The target is a PIN domain-containing protein from Microbacteriaceae.

Target sequence: MSVFADSSAVVRLCADEEGHEHLRSLDAMVVSAIVRVEVPAAVWRKNRMGEPDAQDARTLVQAFEHDLAGPTGRLVTLQLTNEVLERAAELTAIHGLRTHDVVQLASARAAWLIDPTCSTFAVFDGELSVAVAREGFAILP

Starting binder sequence: MSAERERRLREFKRRLYREAERRFGGNPRLMEALRLMIEGILEVNFGKLVRLLARQAERGEVSEERLRFVFFVYERFLEWERREDERERR

Computed backbone of the complex, before any changes:
């Protein structure tokens, strides 16, 4: 089984937070290319709040980058194509989401078309989870 | 993955699409899925995706037509990959 994961879900997996155990049983996680920026940004935001120190933050980002680009990593990345952006723009009329969230939703719809088993969306953000459910995804956690 | 291998992967993807049109062109949903795979998946991830889809199809989670489509892609990708690995050993 594959799931689409938003940036918050990826951060939790990388930071070894509670809830990541369900993600270990998955065949793969499909993500938007935007996580390449969103995940490091979230890690450094946590560092500025005092949680991981700078060395640990660097280690987490490096592990994420390896998982994203490495041949054995579990992340499969959807690029920000013109088609994804066009679908995201259309979704703005329906959902009051921030730009990066609507891009992730559009990417998830593309992932579902590619892989019919990718009908579940791992998300922890309340507004995004509502929109995702409206689009017909099952939600994880 | 080298820039040269990436270029040859794009060539393979174009050939794959043309062959798929002849075989599956009457099914617009499969052709859309293939286009999204070819155009939308980061190139280093293409092999990971193809293998993932094949494993899911083997478990019987998909329709018969999708099974044929997935293995059509899988078999051609594996053949291309073997030739690429052979080229790199020379």
């Amino acid at each position: 089984m594959s799931v689409f994961a938003d940036s918050s879900a990826v951060v939790r997996l990388c930071a070894d937070e509670e809830g990541h155990e369900h993600l270990r049983s998955l065949d793969a996680m499909v993500v938007s290319a935007i996580v390449r920026v969103e995940v490091p940004a979230a890690v450094w935001r946590k560092n500025r709040m005092g949680e991981p120190d700078a060395q640990d933050a660097r280690t987490l980002v490096q592990a994420f980058e390896h998982d994203l680009a490495g041949p054995t990593g579990r992340l499969v990345t959807l690029q920000l194509t013109n088609e994804v952006l066009e679908r995201a723009a259309e979704l703005t009329a329906i959902h009051g989401l921030r730009t990066h969230d609507v891009v992730q939703l559009a990417s998830a719809r593309a992932a579902w078309l590619i892989d019919p088993t990718c009908s579940t969306f791992a998300v922890f953000d309340g507004e995004l989870s509502v929109a995702v459910a409206r689009e017909g995804f099952a939600i994880l956690p | 993955m080298s820039a040269e291998r990436e270029r040859r992967l794009r060539e393979f993807k174009r050939r794959l699409y043309r062959e798929a049109e002849r075989r599956f062109g009457g099914n617009p949903r499969l052709m859309e899925a293939l286009r999204l795979m070819i155009e939308g998946i980061l190139e280093v991830n293409f092999g990971k995706l193809v293998r993932l889809l094949a494993r899911q199809a083997e478990r019987g989670e998909v329709s018969e037509e999708r099974l044929r489509f997935v293995f059509f892609v899988y078999e051609r990708f594996l053949e291309w990959e073997r030739r690429e690995d052979e080229r790199e050993r020379r």

Every structure and outcome here is a prediction, with no laboratory measurement of binding behind it.

## Trial 1: G40->Q

Mutating G40->Q in the binder's helix 2 makes the modelled interaction stronger. Glycine offers only a backbone hydrogen bond to target Q79. Glutamine keeps that bond and also lies against target T81 and hydrogen-bonds to it, which probably accounts for the gain. This design becomes the reference.

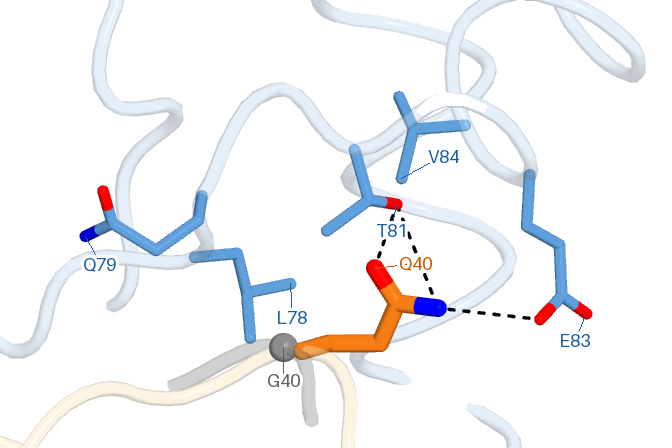
G40->Q near target L78, Q79 and T81, with the old side chain gray, the new one orange and target residues blue. Here and below, any dashes link polar atoms that lie close in one sampled model; the discussion ignores those that don't recur across predictions.

## Trial 2: R66->G

R66->G, in helix 4, is strongly disfavored by the calculation. Arginine hydrogen-bonds to the backbone of target I114 and rests against target P116. With glycine, the binder cannot be placed reliably, which suggests that this side chain helps anchor it. R66 stays.

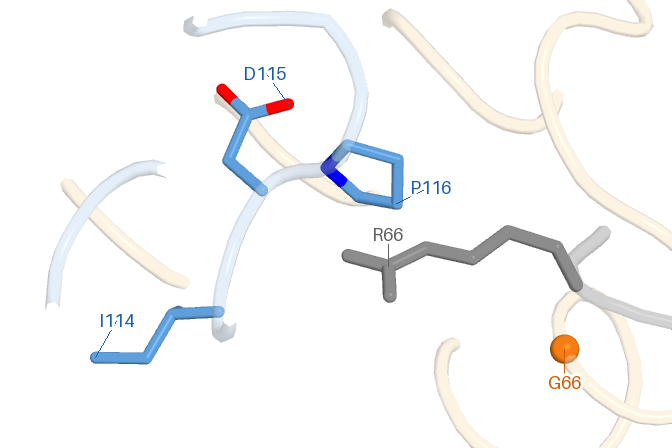
R66->G beside target I114, D115 and P116.

## Trial 3: E39->Q

With E39->Q in helix 2, the modelled interaction is essentially unchanged. The glutamate sits near another negative charge, target E83, while neutral glutamine only grazes target T81 and E83. Removing the apparent repulsion brings no benefit, and the reference keeps E39.

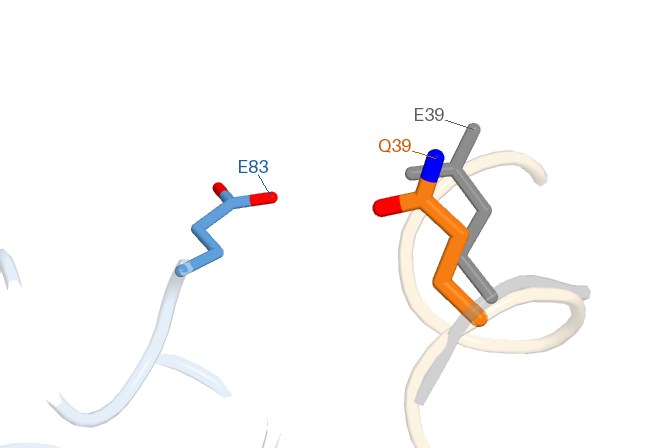
E39->Q next to target E83.

## Trial 4: N45->D and L52->A

The modelled interaction gets much weaker with N45->D, in the loop after helix 2, and L52->A, in helix 3. N45 touches target T77 and hydrogen-bonds to its backbone, whereas aspartate merely brushes target P71. Shortening residue 52 trades contact with target A28 for D27.

Binder Q40 also loses its hydrogen bonds to target Q79 and T81, and new contacts from binder E32 and L36 evidently do not compensate. The mutations' effects cannot be separated, and neither is kept.

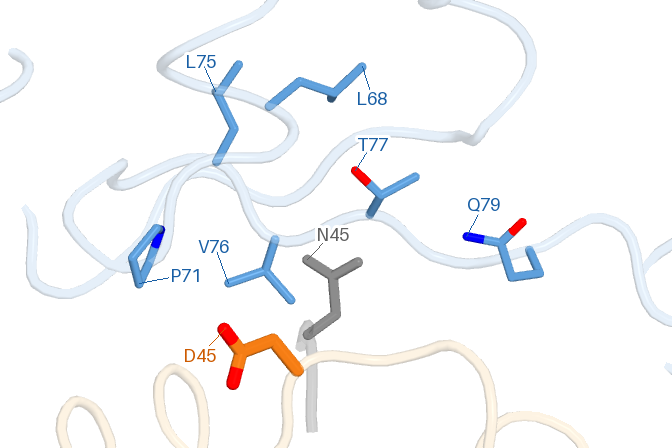
N45->D near target P71, V76 and T77.

## Trial 5: I41->M

I41->M, in helix 2, makes the modelled interaction weaker. Branched isoleucine sits against target L78, but the more flexible methionine only skims target V76, T77 and L78. Binder Q40 now touches L78 and gives up its hydrogen bonds to target Q79 and T81, so the change may unsettle its neighbor. I41 is retained.

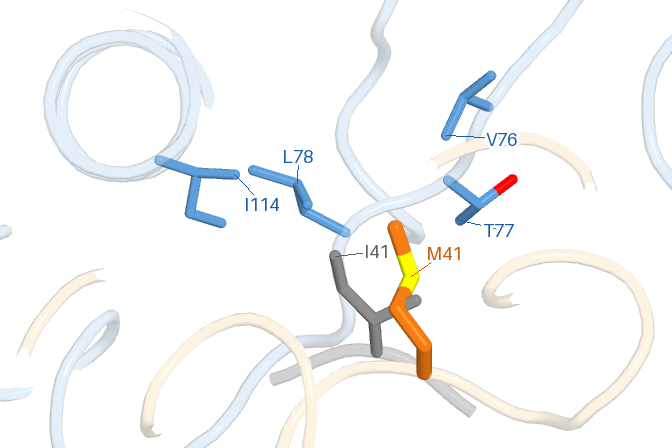
I41->M beside target V76, T77 and L78.

## Trial 6: L36->Y and R55->K

The calculation disfavors L36->Y in helix 2 combined with R55->K in helix 3. Tyrosine preserves leucine's contacts with target L113 and I114, reaches target A110 and hydrogen-bonds to target E83. Lysine loses the arginine's faint contact with target D27.

Meanwhile, binder Q40 loses its bond to target T81, and binder I41 leaves target L78. The bulky ring may shift the helix, although neither mutation is tested alone. Both are dropped.

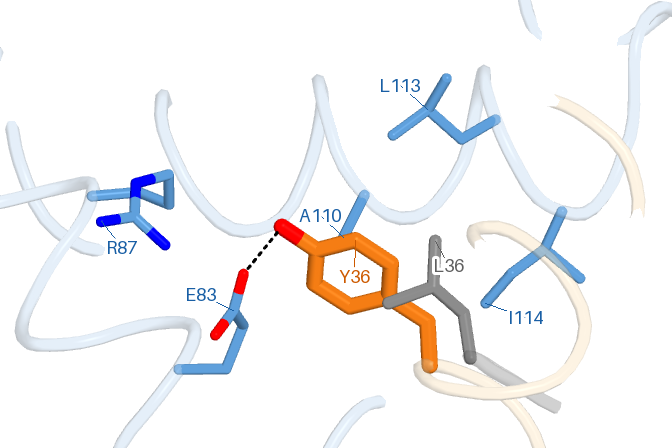
L36->Y among target E83, A110, L113 and I114.

## Trial 7: V44->L

After V44->L, in the loop following helix 2, the modelled interaction is weaker. Valine touches target P71, while the longer leucine finds no lasting partner. Binder L36 and E39 gain contacts, but Q40 again loses its bonds to target Q79 and T81, suggesting a less suitable seating of helix 2. The reference stands.

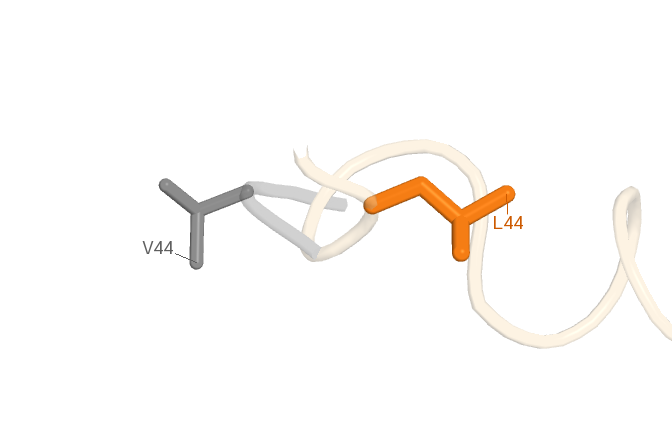
V44->L, with the old binder laid onto the new pose and no target residue close enough to draw.

## Trial 8: L36->P

L36->P in helix 2 is favored by the calculation. Leucine contacts target L113 and I114; proline keeps I114 and meets target E83 and A110. Binder A33 takes over at L113, binder R35 moves its salt bridge from target E83 to E86, and binder E39 escapes its like-charge pairing with E83. Q40 loses its backbone-to-backbone bond with target Q79.

Proline usually disrupts helices, but here its compact ring may let the helix settle differently. Tyrosine also reaches E83 and A110, so those contacts alone are an unlikely explanation. P36 joins Q40 in the new reference.

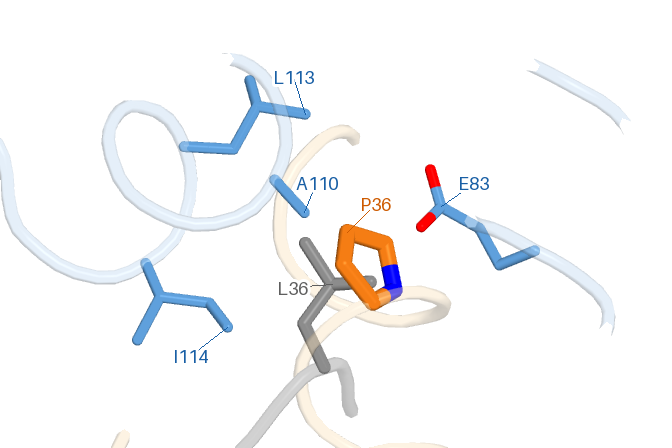
L36->P among target E83, A110, L113 and I114.

## Trial 9: R59->G

The modelled interaction becomes far weaker on mutating R59->G in helix 3. Arginine forms a salt bridge with target D27, and glycine makes no steady contact. Binder E39 also loses a hydrogen bond to the backbone of target N82. The missing charge pair is a likely cause, though glycine may also loosen the helix. R59 remains.

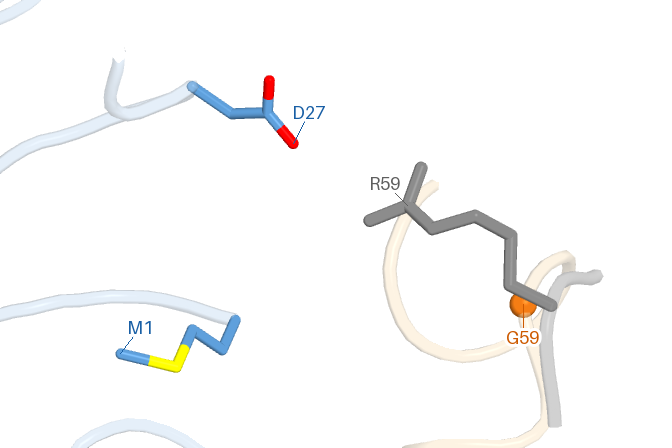
R59->G near target M1 and D27.

## Trial 10: Q56->A

Q56->A, in helix 3, leaves the modelled interaction about level. Glutamine hydrogen-bonds to target S2 and T117, whereas alanine hardly reaches T117. Those bonds seem to add little net benefit in this reference, perhaps because water can satisfy the same groups. Alanine is not adopted.

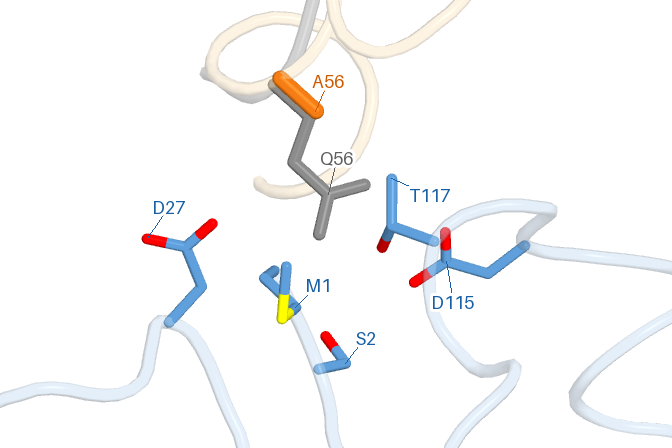
Q56->A near target S2, D27 and T117.

## Trial 11: L52->F

The calculation heavily disfavors L52->F in helix 3. Leucine lies against target D27 and A28. Phenylalanine keeps A28 but leaves D27 for target V30 and V76, and binder Q56 swaps its bond to target S2 for the backbone of target M1. Despite the new hydrophobic partners, the rigid ring may fit this spot poorly. The reference keeps L52.

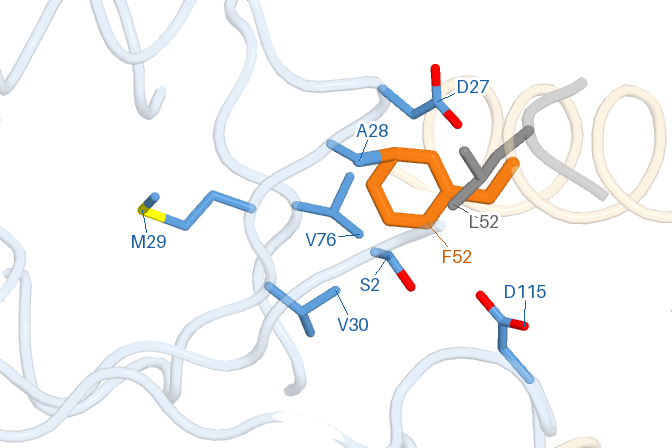
L52->F near target D27, A28, V30 and V76.

## Trial 12: A33->E and L53->F

With A33->E in helix 2 and L53->F in helix 3, the modelled interaction gets much weaker. In the reference, A33 touches target L113 and L53 touches target D115; the mutant has no dependable binding position. A charge beside a hydrophobic residue could be responsible, as could crowding by the ring. Both mutations are discarded.

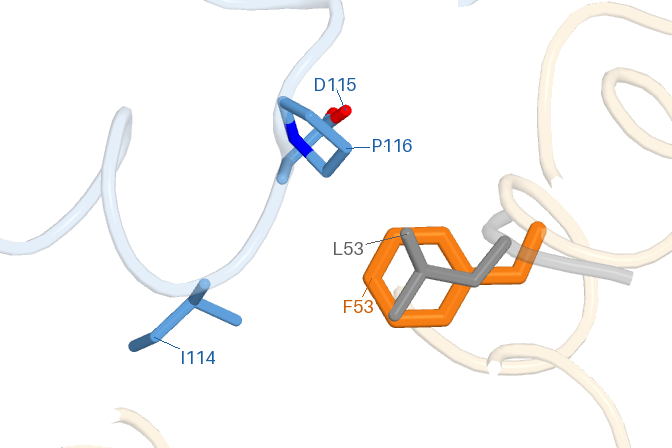
L53->F beside target I114, D115 and P116.

## Trial 13: V62->E

V62->E, in the loop after helix 3, is strongly disfavored by the calculation. Valine only lightly touches target P116 and T117, and glutamate has no steady partner. Binder E61 loses its bond to the backbone of target M1, and binder Q56 its bond to target S2, while other contacts form elsewhere. Valine may help shape the loop, but the contacts do not clearly explain so large a loss. V62 stays.

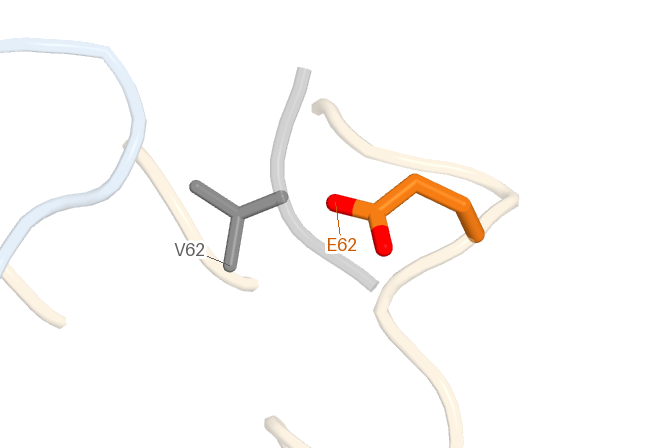
V62->E, with the old binder laid onto the new pose and no target residue near enough to show.

## Trial 14: Q40->L

Mutating Q40->L in helix 2 leaves the modelled interaction far weaker. In this reference, glutamine touches target L78 and I114 and hydrogen-bonds to the backbone of target Q79. Leucine retains only L78. Together with the glycine comparison, this suggests that the site rewards a long side chain with a polar tip. Q40 is kept.

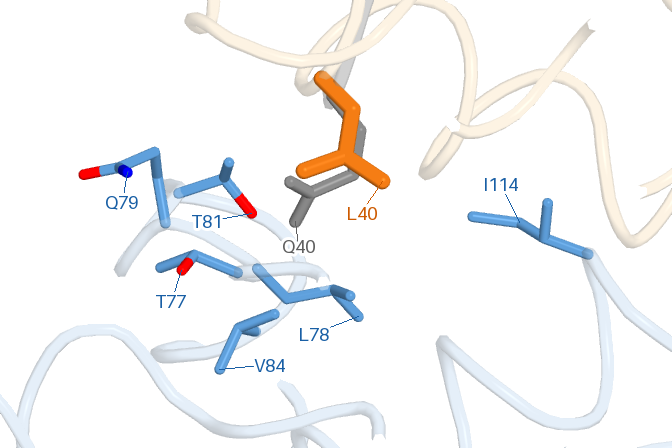
Q40->L among target L78, Q79, T81 and I114.

## Trial 15: E39->I

The calculation strongly disfavors E39->I in helix 2. Since the arrival of P36, the glutamate lies against target T81 and E83 and hydrogen-bonds to the backbone of target N82 and E83. Isoleucine has no side-chain group for such bonds, and no reliable complex emerges. The earlier tolerance of glutamine involves a polar replacement and a different set of contacts. E39 remains.

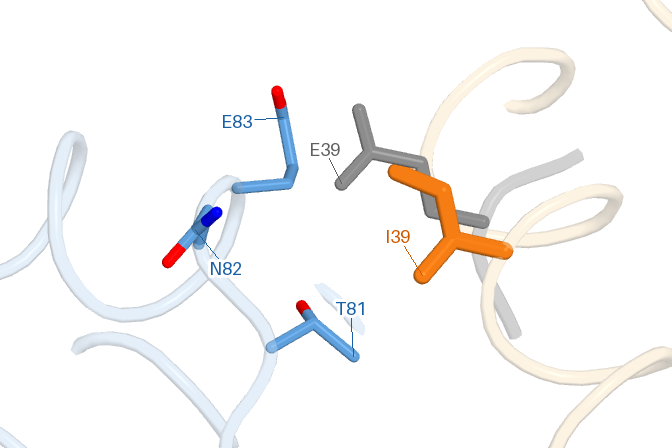
E39->I beside target T81, N82 and E83.

## Trial 16: L52->M and R66->H

The modelled interaction gets stronger with L52->M in helix 3 and R66->H in helix 4. Methionine keeps leucine's contacts with target D27 and A28. Histidine still rests on target P116, but hydrogen-bonds to the backbone of target I114 where this reference's arginine uses L113. Binder Q56 gains a bond to target D27, and binder K48 loses one to the backbone of target G70.

The fit may be closer, though neither mutation can be credited separately. Both enter the reference.

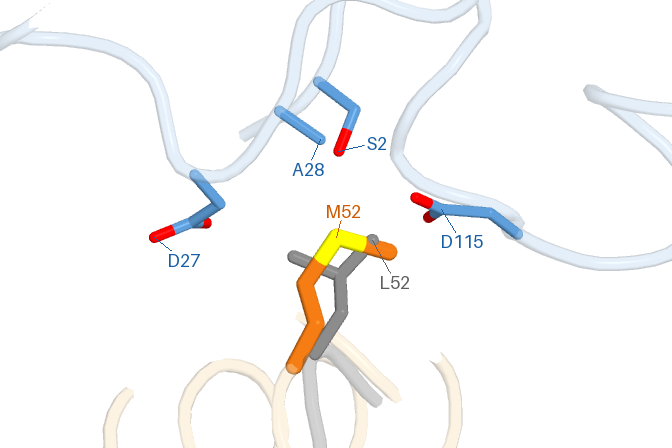
L52->M near target S2, D27, A28 and D115.

## Trial 17: E39->Y

E39->Y, in helix 2, makes the modelled interaction much weaker. Tyrosine still touches target E83 but loses target T81 and the bonds to the N82 and E83 backbone. Binder Q40 also leaves target I114. Like isoleucine, tyrosine seems unable to replace a slender polar side chain here, and the reference is unchanged.

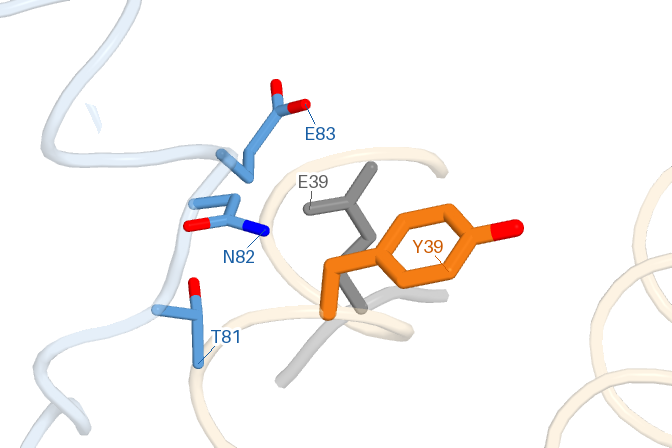
E39->Y beside target T81, N82 and E83.

## Trial 18: Q56->V

Q56->V in helix 3 is disfavored by the calculation. Valine stays against target D27 and T117 but lacks glutamine's hydrogen bonds to them and to target S2. Since alanine is tolerated in an earlier reference, the cost may come from the more recently formed D27 bond, or from valine's branched shape, which suits helices poorly. Q56 is retained.

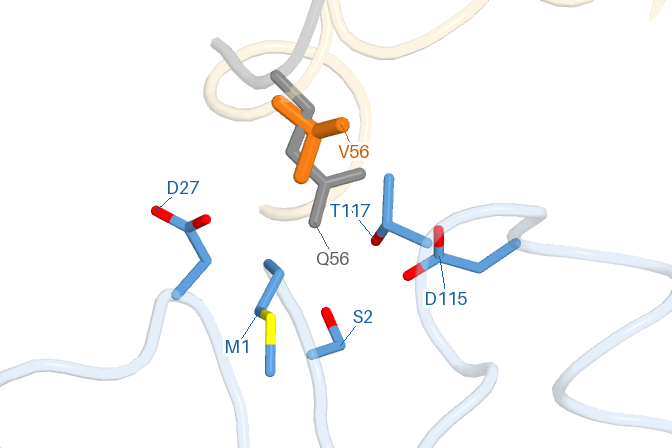
Q56->V near target S2, D27 and T117.

## Trial 19: R35->Y

The modelled interaction holds about steady with R35->Y in helix 2. Arginine touches target E83 and forms a salt bridge with target E86. Tyrosine lies against both and hydrogen-bonds to E86, apparently an even exchange. The reference keeps R35.

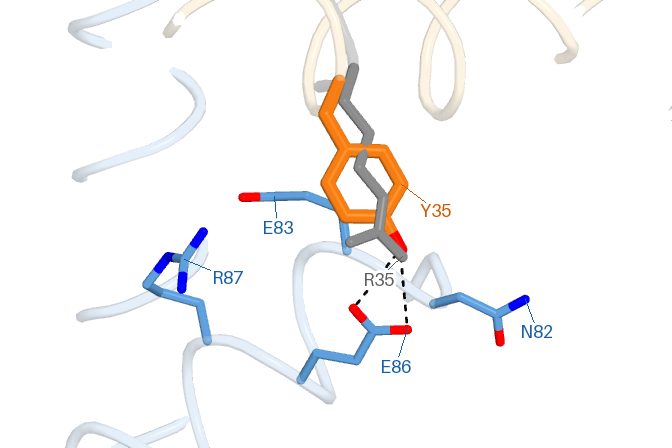
R35->Y beside target E83 and E86.

## What the target wants

The best design comes from trial 16 and carries L36->P, G40->Q, L52->M and R66->H. Its modelled interaction is much stronger than that of the starting binder, and its interface is confidently predicted.

Final binder sequence: MSAERERRLREFKRRLYREAERRFGGNPRLMEALRPMIEQILEVNFGKLVRMLARQAERGEVSEEHLRFVFFVYERFLEWERREDERERR

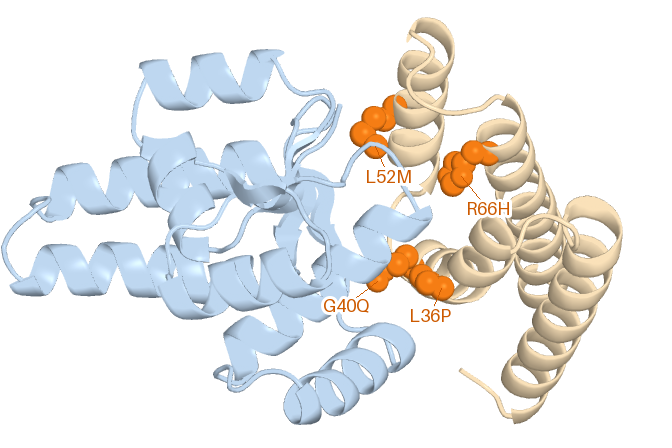
The final complex, with the target pale blue, the binder pale orange and side chains that differ from the start as orange spheres.

Along binder helix 2, the predictions favor compact proline at 36 against target A110 and I114, with polar side chains at 39 and 40 that bond to the target backbone at N82, E83 and Q79. Position 35 accepts arginine or tyrosine facing target E86. Binder A33, M37 and L49 add nonpolar cover over target L113 and I114.

In helix 3, they favor arginine at 59 opposite target D27 and a flexible aliphatic residue at 52 beside target A28. Glutamine suits 56, although alanine is tolerated in an earlier design. In helix 4, position 66 appears to need a hydrogen-bond donor that can also rest on target P116; histidine is favored when paired with M52.

The predictions argue against glycine at binder positions 59 and 66, isoleucine or tyrosine at 39, leucine at 40, phenylalanine at 52 and valine at 56. They also favor leaving I41, V44 and V62 alone, since even lightly contacting residues may help hold the binder in position.